Designing an antibody against ribosomal silencing factor RsfS

The target is RsfS from Gammaproteobacteria, a protein that keeps ribosomal subunits from joining. Its site combines hydrophobic side chains on strands and helices with loops offering backbone hydrogen bonds and a phenylalanine, with acidic residues nearby.

Target sequence: MQTKALLKIIQDVLDERKGLNIVTLDVIKKSSFTDYMVVVTGTSDRHLHALCDYASEKSKENGIKPLGMEGGLGSGWVLLDLGDIIVHAMTAQARDFYQLEKLWSVGDVKEMQQNVG

Starting antibody Fv: VH: QVQLQQSGPRLVRPSQTLSLTCAISGDSVSTPFIGWSWIRQSPSRGLEWLGRTSLMGGWTNDYAVSVKSRITVNPDTSRNQFTLQLNSVTPEDTALYYCARAAGGGLLAGLGTLYYWGQGTLVTVSS VL: QSALTQPASVSGSPGQSITISCTGTSSDVRLRKRLNWYQQHPDKAPKVLLYEVTKRPSGVSSRFSGSKSGNTASLTISGLQAEDQADYHCSSLPTIFTQVFGGGTKLTVL

Modelled complex:
Amino acid sequence: MQTKALLKIIQDVLDERKGLNIVTLDVIKKSSFTDYMVVVTGTSDRHLHALCDYASEKSKENGIKPLGMEGGLGSGWVLLDLGDIIVHAMTAQARDFYQLEKLWSVGDVKEMQQNVG
Amino acid sequence: QVQLQQSGPRLVRPSQTLSLTCAISGDSVSTPFIGWSWIRQSPSRGLEWLGRTSLMGGWTNDYAVSVKSRITVNPDTSRNQFTLQLNSVTPEDTALYYCARAAGGGLLAGLGTLYYWGQGTLVTVSS
Amino acid sequence: QSALTQPASVSGSPGQSITISCTGTSSDVRLRKRLNWYQQHPDKAPKVLLYEVTKRPSGVSSRFSGSKSGNTASLTISGLQAEDQADYHCSSLPTIFTQVFGGGTKLTVL
């Protein structure tokens, strides 16, 4: 399964299951750890887990074994690692607070790579 | 500049709990998408990752299978540190213990790389 | 258990090039993208040497280079210097912020 094909399937299932404000960040050229980050807003912790469970099941059905899922009840943030795609399901409050897109544009990585002592 | 300073006892009796602390300066344990890890090293097993705590999807933890039943790694946000607890230790838990910060950051280049390490604490498990 | 296999020791003379191998299983897609190298001098903590197979952090000499072929990653040290005498560890990341280390390679210079 090509990663872009799986990405479309994941985006579709998140939308079908009423995920809100789905944003996909293409990180292929900036990271070799993963290819895509998908951020989706859910309405409750239960909804966040359901979104990630549906995405995980779709990945398995398409031959891509999920590698891990992080996030407890009450956290407002569930993370699903599919290898070449990482899904972040967040409440609106958590998404606003952590501002992952801003974090990713300001670099601990830049400091590590570019900072010569 | 991030620095990690370890503390804790160097001698632990068998069956007791090994407890170590890693104090953080130059960063916050609550910085999201950072791995706060414990690693140990012995001549027989080399470097062995034990576990981590992270703020990603709330406070989450992951542990190596070999110690999963006995290990806890916790953040302490009020003191800006994180801790290792390893229960029911045996002489095979004798090792040099390190804490480390796994790189996170913008667009995930170098994600998971252990750029910052503590100074190491040699812990002996013996009667 | 998915161990990364490294030679226990390698040696070389000053000025030579040496290569240290790190072999994992073919079924781990993450090995192909998520592999790091650490250098460790005696009585010191490991220091990142390479990340993402080939990339050098700031401050690491261009004498250190990385490559991979199939299930094997390689660290090459060119222009070997006495200060390169150390242990070298490869590491893979099966999931976010996890680590699996190789057994380590002791490099002896001269």
């Amino acid at each position: 399964m090509q990663t872009k094909a799986l990405l479309k399937i994941i985006q579709d299932v998140l939308d079908e299951r009423k995920g809100l404000n789905i944003v996909t960040l293409d990180v292929i050229k900036k990271s070799s750890f993963t290819d895509y980050m998908v951020v989706v807003t859910g309405t409750s912790d239960r909804h966040l887990h359901a979104l990630c469970d549906y995405a995980s099941e779709k990945s398995k059905e398409n031959g891509i074994k999920p590698l891990g899922m992080e996030g407890g009840l009450g956290s407002g943030w569930v993370l699903l690692d599919l290898g070449d795609i990482i899904v972040h399901a967040m409440t609106a409050q958590a998404r606003d607070f952590y501002q992952l897109e801003k974090l990713w544009s300001v670099g601990d990585v830049k400091e590590m790579q570019q900072n010569v002592g | 500049q991030v620095q990690l300073q370890q503390s804790g006892p160097r001698l632990v009796r068998p069956s007791q709990t090994l407890s170590l602390t890693c104090a953080i300066s130059g960063d916050s344990v609550s910085t999201p998408f950072i791995g706060w890890s414990w690693i140990r090293q012995s001549p027989s097993r080399g470097l062995e990752w034990l576990g981590r705590t992270s703020l990603m999807g709330g406070w989450t933890n992951d542990y190596a299978v070999s110690v999963k039943s006995r290990i806890t790694v916790n953040p302490d946000t009020s003191r800006n540190q994180f801790t290792l607890q390893l229960n029911s230790v045996t002489p095979e838990d004798t090792a040099l213990y390190y804490c480390a910060r796994a790189a996170g950051g913008g667009l995930l280049a170098g994600l998971g790389t252990l750029y910052y390490w503590g100074q190491g604490t040699l812990v002996t498990v013996s009667s | 258990q998915s161990a990364l296999t490294q030679p226990a020791s390698v040696s070389g003379s000053p000025g030579q090039s040496i290569t240290i191998s790190c072999t994992g299983t073919s079924s781990d897609v993450r090995l192909r993208k998520r592999l790091n190298w650490y250098q460790q001098h005696p009585d010191k903590a490991p220091k990142v040497l390479l990340y993402e197979v080939t990339k050098r952090p700031s401050g690491v000499s261009s004498r250190f280079s990385g490559s991979k072929s199939g299930n094997t990653a390689s660290l090459t040290i060119s222009g070997l210097q006495a200060e390169d005498q150390a242990d070298y560890h490869c590491s893979s990341l099966p999931t976010i912020f996890t680590q699996v280390f190789g057994g380590g390679t002791k490099l002896t210079v001269l």

HC and LC denote the antibody's heavy and light chains, each numbered sequentially. Every structure and binding effect described here is computed, not measured. Each mutant is made from, and compared with, the best design so far, called the baseline.

1. Problem: HC Thr60 grazes target Glu70 and Gly71, while LC Arg30 has no lasting target contact. What follows from HC Thr60Arg with LC Arg30Val? Solution: The pair is predicted to improve binding and enters the baseline. Neither position gains contacts, but the antibody shifts. HC Leu108 now rests against target Phe33 and Ile86, HC Phe33 trades target His88 for Tyr98, and HC Arg52 loses its salt bridge to target Glu70. Repacking may explain the gain, though neither replacement can be credited alone.

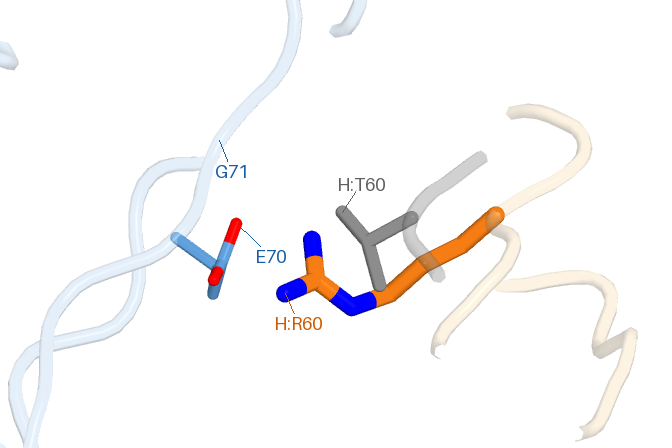
HC Thr60Arg, with the old side chain gray, the new one orange, and target Glu70 and Gly71 blue. The close-ups each come from a single predicted structure, whose polar contacts are dashed; the text counts only contacts that most of the models share.

2. Problem: HC Leu108 lies against target Phe33, Leu79, Ile86 and His88, and LC Val29 against target Gly83 and Asp84. LC Arg34 pairs with target Asp81 and hydrogen-bonds to the target backbone at Phe33 and Gly83. How do HC Leu108Ile, LC Val29Ala and LC Arg34Lys fare? Solution: They are predicted to impair binding and are dropped. HC Ile108 keeps only target Phe33, LC Ala29 loses contact, and LC Lys34 gives up both hydrogen bonds, pairing instead with target Asp108. Lysine probably cannot reproduce arginine's branched network, although lost packing may also matter.

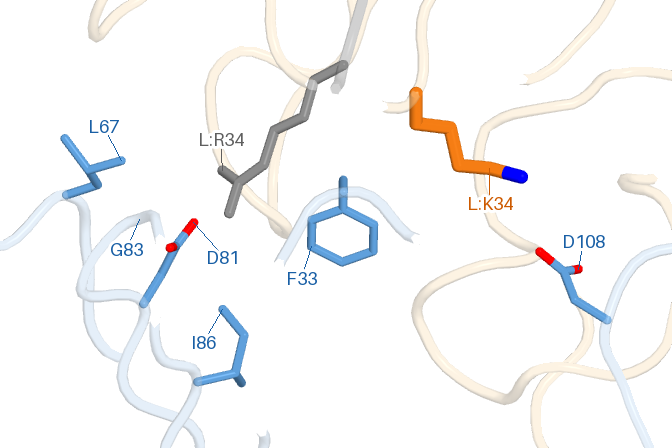
LC Arg34Lys with target Phe33, Asp81, Gly83 and Asp108.

3. Problem: HC Phe33 contacts target Trp77 and Tyr98, HC Leu111 brushes target Phe33, and LC Thr95 meets target Leu67. What do HC Phe33Met, HC Leu111Phe and LC Thr95Met do together? Solution: This mutant is predicted to impair binding severely, so the baseline stands. No reliable complex emerges, leaving no contacts to interpret. Loss of an aromatic ring and crowding by larger side chains are both possible causes.

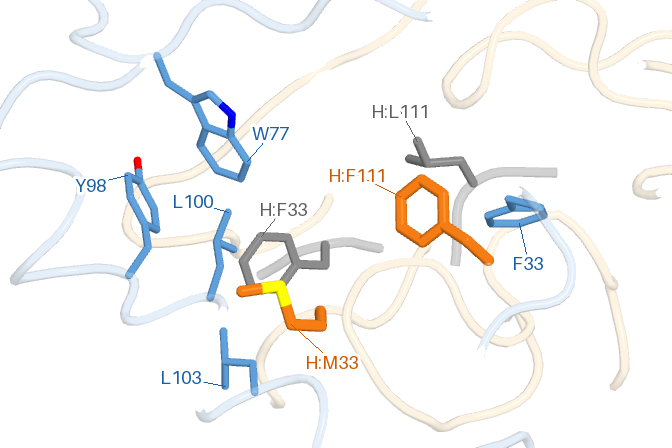
HC Phe33Met and HC Leu111Phe with target Phe33, Trp77 and Tyr98.

4. Problem: HC Gly58 just reaches target Tyr98. LC Ile96 sits against target Asp81 and Ile86, its backbone hydrogen-bonded to the aspartate. What is the effect of HC Gly58Leu with LC Ile96Met? Solution: The replacements are predicted to impair binding and are discarded. HC Leu58 reaches target Ser75, and LC Met96 keeps the hydrogen bond while touching target Phe33, Leu79 and Ile86. However, the antibody moves, and HC Leu108 leaves target Phe33 and Ile86 for Val27 and Met37, perhaps a poor exchange.

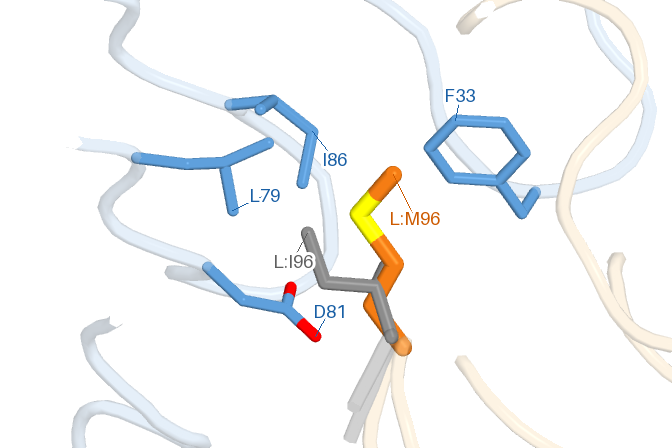
LC Ile96Met with target Phe33, Leu79, Asp81 and Ile86.

5. Problem: The backbone of HC Gly57 hydrogen-bonds to target Tyr98, and LC Leu93 lightly contacts target Phe33. What happens with HC Gly57Gln and LC Leu93Gly? Solution: Together they are predicted to impair binding greatly, and neither is kept. The antibody cannot be placed with confidence, so contacts offer no explanation. Removing one glycine and introducing another could alter the shapes both loops prefer.

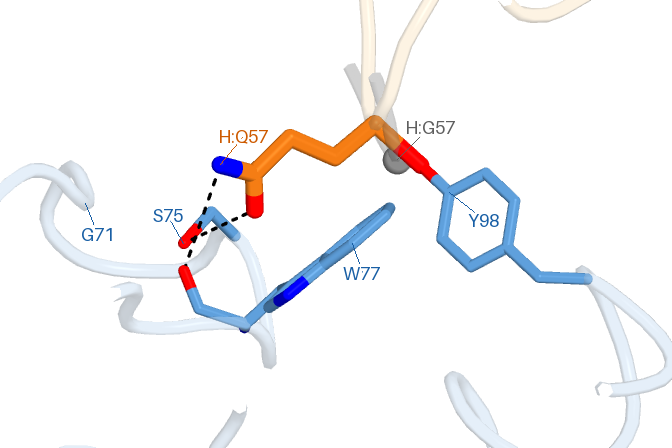
HC Gly57Gln with target Ser75, Trp77 and Tyr98.

6. Problem: LC Thr95, in CDR-L3, rests on target Leu67. Does removing a methyl group through LC Thr95Ser matter? Solution: This single replacement is predicted to improve binding and joins the baseline. Serine retains the contact, and HC Leu108 adds one with target Met37. The contacts explain little, but a smaller side chain may let the loop settle more comfortably.

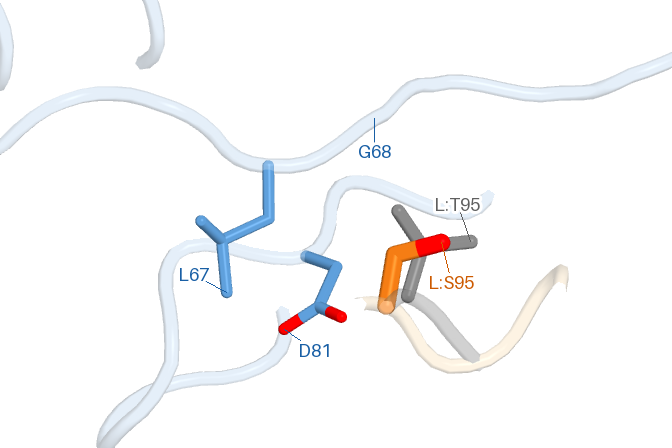
LC Thr95Ser with target Leu67, Gly68 and Asp81.

7. Problem: HC Gly106 skims target Trp104, HC Leu108 contacts target Phe33, Met37, Ile86 and His88, and framework residue LC Tyr51 meets target Met112. What comes of HC Gly106Leu, HC Leu108Val and LC Tyr51Leu? Solution: Predicted binding is essentially unchanged, and the baseline stays. In a shifted complex, HC Leu106 reaches target Leu103 and Trp104, HC Val108 retains only target Phe33, and LC Leu51 loses contact. Gains and losses in packing may cancel.

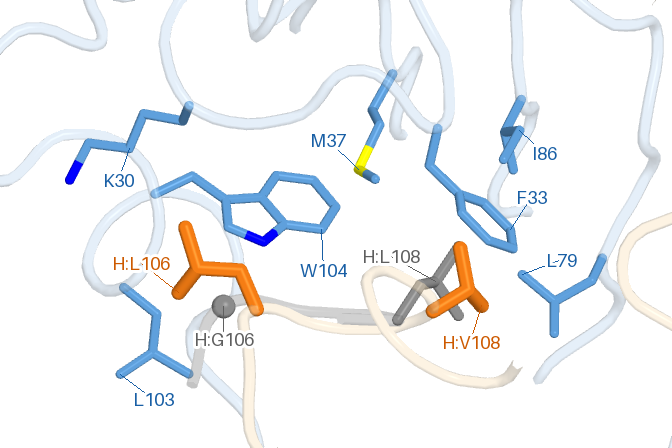
HC Leu108Val and HC Gly106Leu with target Phe33, Met37, Leu103 and Trp104.

8. Problem: LC Ser95 touches target Leu67. How does LC Ser95Met, offering a longer hydrophobic partner, compare? Solution: It is predicted to impair binding sharply, so serine remains. Methionine touches target Gly68 as well as Leu67, but LC Lys33 loses hydrogen bonds to the target backbone at Ile28 and Ser31, and HC Leu108 leaves target Met37. Bulk here probably disturbs the wider fit despite the added local contact.

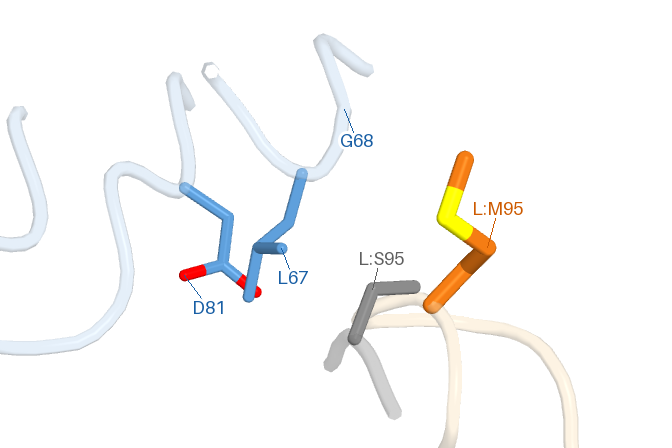
LC Ser95Met with target Leu67, Gly68 and Asp81.

9. Problem: In CDR-H3, HC Gly104 grazes target Glu111, while HC Leu108 occupies the patch around target Phe33 and Ile86. What results from HC Gly104Tyr with HC Leu108Met? Solution: Predicted to impair binding, this pair is set aside. The antibody shifts, with HC Tyr104 only brushing target Phe33 and HC Met108 scarcely reaching target Ser31. HC Phe33 and Gly57 also lose target Tyr98. The new side chains seem to offer little in return for the lost packing.

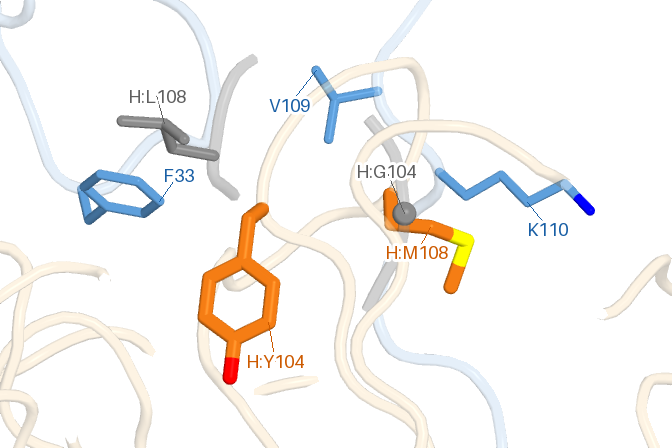
HC Leu108Met and HC Gly104Tyr with target Phe33, Val109 and Lys110, the old binder overlaid on the new pose.

10. Problem: HC Tyr115 lies against target Met112, and LC Arg34 engages target Phe33, Asp81 and Gly83. How do HC Tyr115Gln and LC Arg34Glu affect binding? Solution: The mutant is predicted to impair binding severely and is dropped. HC Gln115 keeps its contact and adds hydrogen bonds to target Gln113 and Asn115. LC Glu34 hydrogen-bonds to target Ser32 but loses arginine's salt bridge and backbone partners. Negative charge near target Asp81 is the likelier cause, though it is not tested alone.

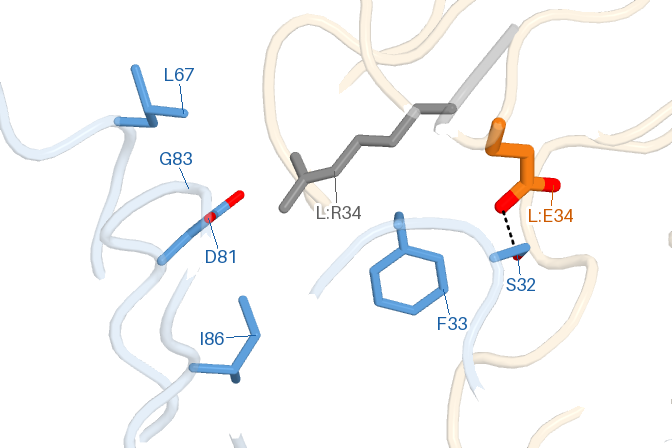
LC Arg34Glu with target Ser32, Phe33, Asp81 and Gly83.

11. Problem: LC Lys33 forms a salt bridge with target Asp35 and hydrogen bonds to the target backbone at Ile28, Ser31 and Thr34. What does LC Lys33His do? Solution: It is predicted to leave binding about the same, and lysine stays. Histidine merely rests on target Ser32, whose backbone gains a hydrogen bond from LC Glu52. Lysine's polar contacts may only just repay the cost of shedding water.

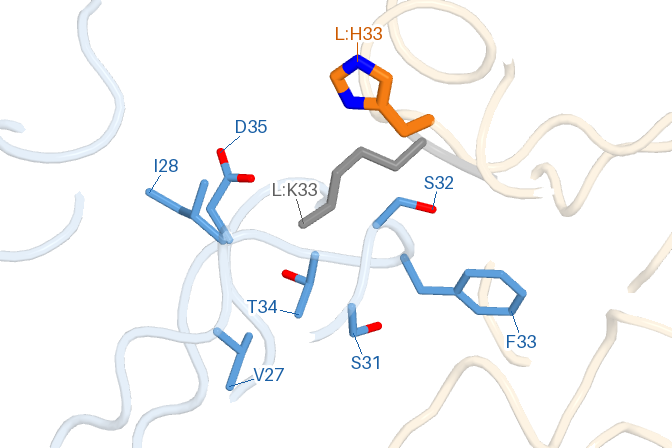
LC Lys33His with target Ile28, Ser31, Ser32, Thr34 and Asp35.

12. Problem: HC Gly106 makes only glancing contact with target Trp104. What is expected of HC Gly106Arg? Solution: Little changes in predicted binding, so the baseline holds. Arginine lies along target Leu103 and Trp104, pairs with target Glu111 and hydrogen-bonds to the target backbone at Lys30. Meanwhile LC Lys33 loses its hydrogen bonds to the target backbone. The cost of immobilizing a long, charged side chain may offset the new contacts.

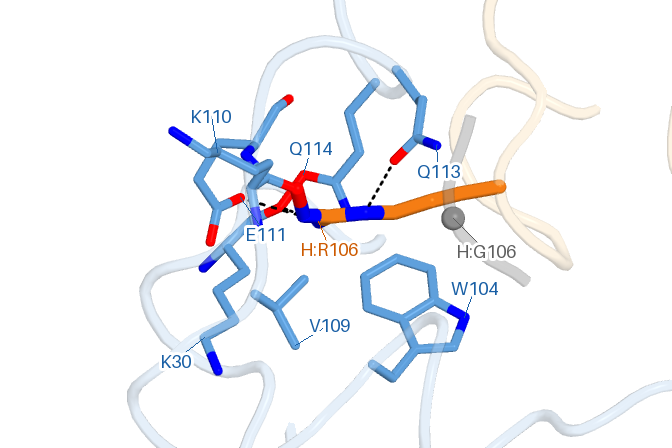
HC Gly106Arg with target Lys30, Trp104 and Glu111.

13. Problem: HC Gly106 skims target Trp104, HC Leu108 contacts target Phe33, Met37, Ile86 and His88, and LC Val53 has no persistent target partner. What follows from HC Gly106Leu, HC Leu108Pro and LC Val53Ala? Solution: The combination is predicted to improve binding and becomes the baseline. The antibody repositions, bringing HC Leu106 onto target Val109 and HC Pro108 onto target Leu103. HC Phe33 leaves target Tyr98 and gains target Phe33, His88 and Trp104. Proline may shape CDR-H3 to permit this aromatic cluster, but its contribution is not isolated.

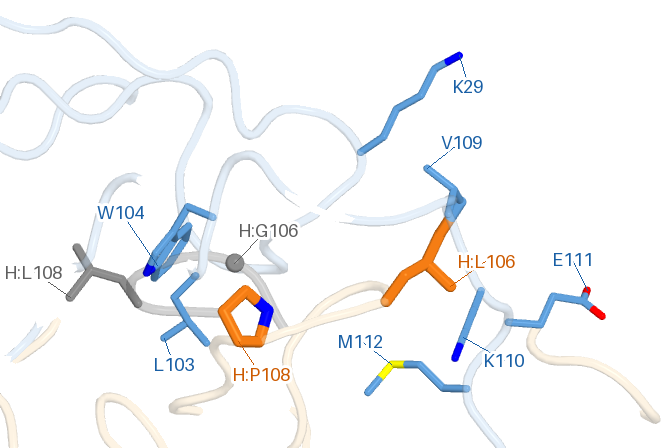
HC Leu108Pro and HC Gly106Leu with target Leu103, Trp104 and Val109, the old binder overlaid on the new pose.

14. Problem: HC Gly58 brushes target Ser75 and Trp77, HC Ala109 nestles against target Phe33 and Trp104, and LC Ser95 meets target Leu67. How do HC Gly58Ser, HC Ala109Ser and LC Ser95Asp fare? Solution: They are predicted to impair binding greatly and are discarded. Without a dependable model of the complex, the cause is uncertain. A hydroxyl against aromatic rings, or a charge against leucine, could be costly to bury.

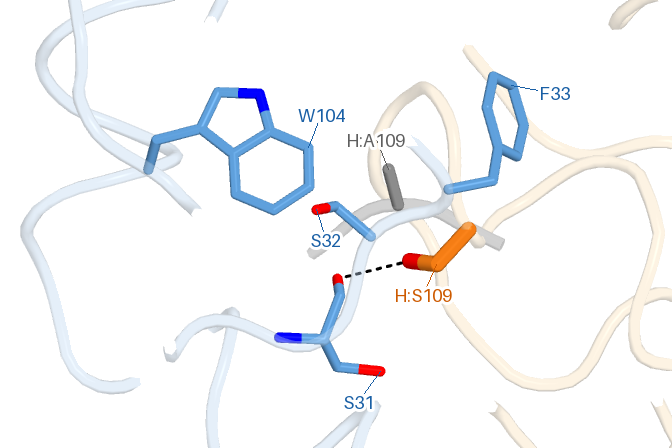
HC Ala109Ser with target Ser31, Ser32, Phe33 and Trp104.

The best design is mutant 13, predicted to bind far better than the start. It carries HC Thr60Arg, Gly106Leu and Leu108Pro, with LC Arg30Val, Val53Ala and Thr95Ser.

Final sequence: VH: QVQLQQSGPRLVRPSQTLSLTCAISGDSVSTPFIGWSWIRQSPSRGLEWLGRTSLMGGWRNDYAVSVKSRITVNPDTSRNQFTLQLNSVTPEDTALYYCARAAGGLLPAGLGTLYYWGQGTLVTVSS VL: QSALTQPASVSGSPGQSITISCTGTSSDVVLRKRLNWYQQHPDKAPKVLLYEATKRPSGVSSRFSGSKSGNTASLTISGLQAEDQADYHCSSLPSIFTQVFGGGTKLTVL

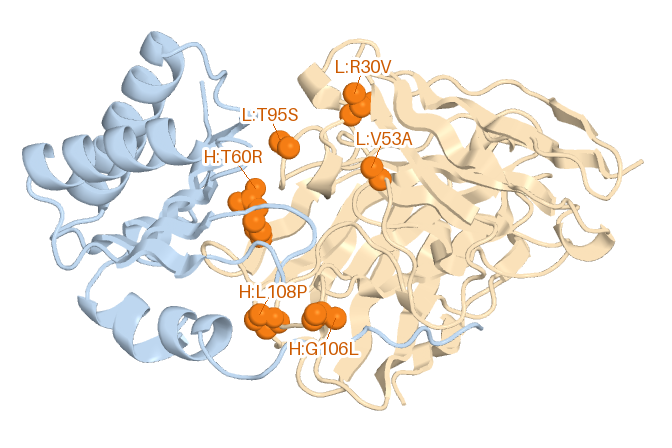
The whole final complex, with the target pale blue, the binder pale orange and side chains that differ from the start as orange spheres.

The predictions favor hydrophobic cover around target Phe33, Leu79, Ile86 and Trp104, supplied by aromatic HC Phe33 and LC Phe97, small HC Ala109, and aliphatic HC Leu111 and LC Ile96. In CDR-H3, they favor HC Leu106 with Pro108, tested only together and alongside LC Ala53. Arginines meet the acidic residues, LC Arg34 at target Asp81 and HC Arg60 at target Glu70, whereas LC Lys33 can give way to histidine. The clearest single preference is for small, uncharged serine at LC position 95.

The predictions argue against bulk at that position and, less certainly because the replacements come in groups, against replacing LC Arg34, HC Phe33 or the CDR-H2 glycines, or adding polarity at HC Ala109. They reward side chains that suit the fit of the whole interface, and extra local contacts alone are not enough.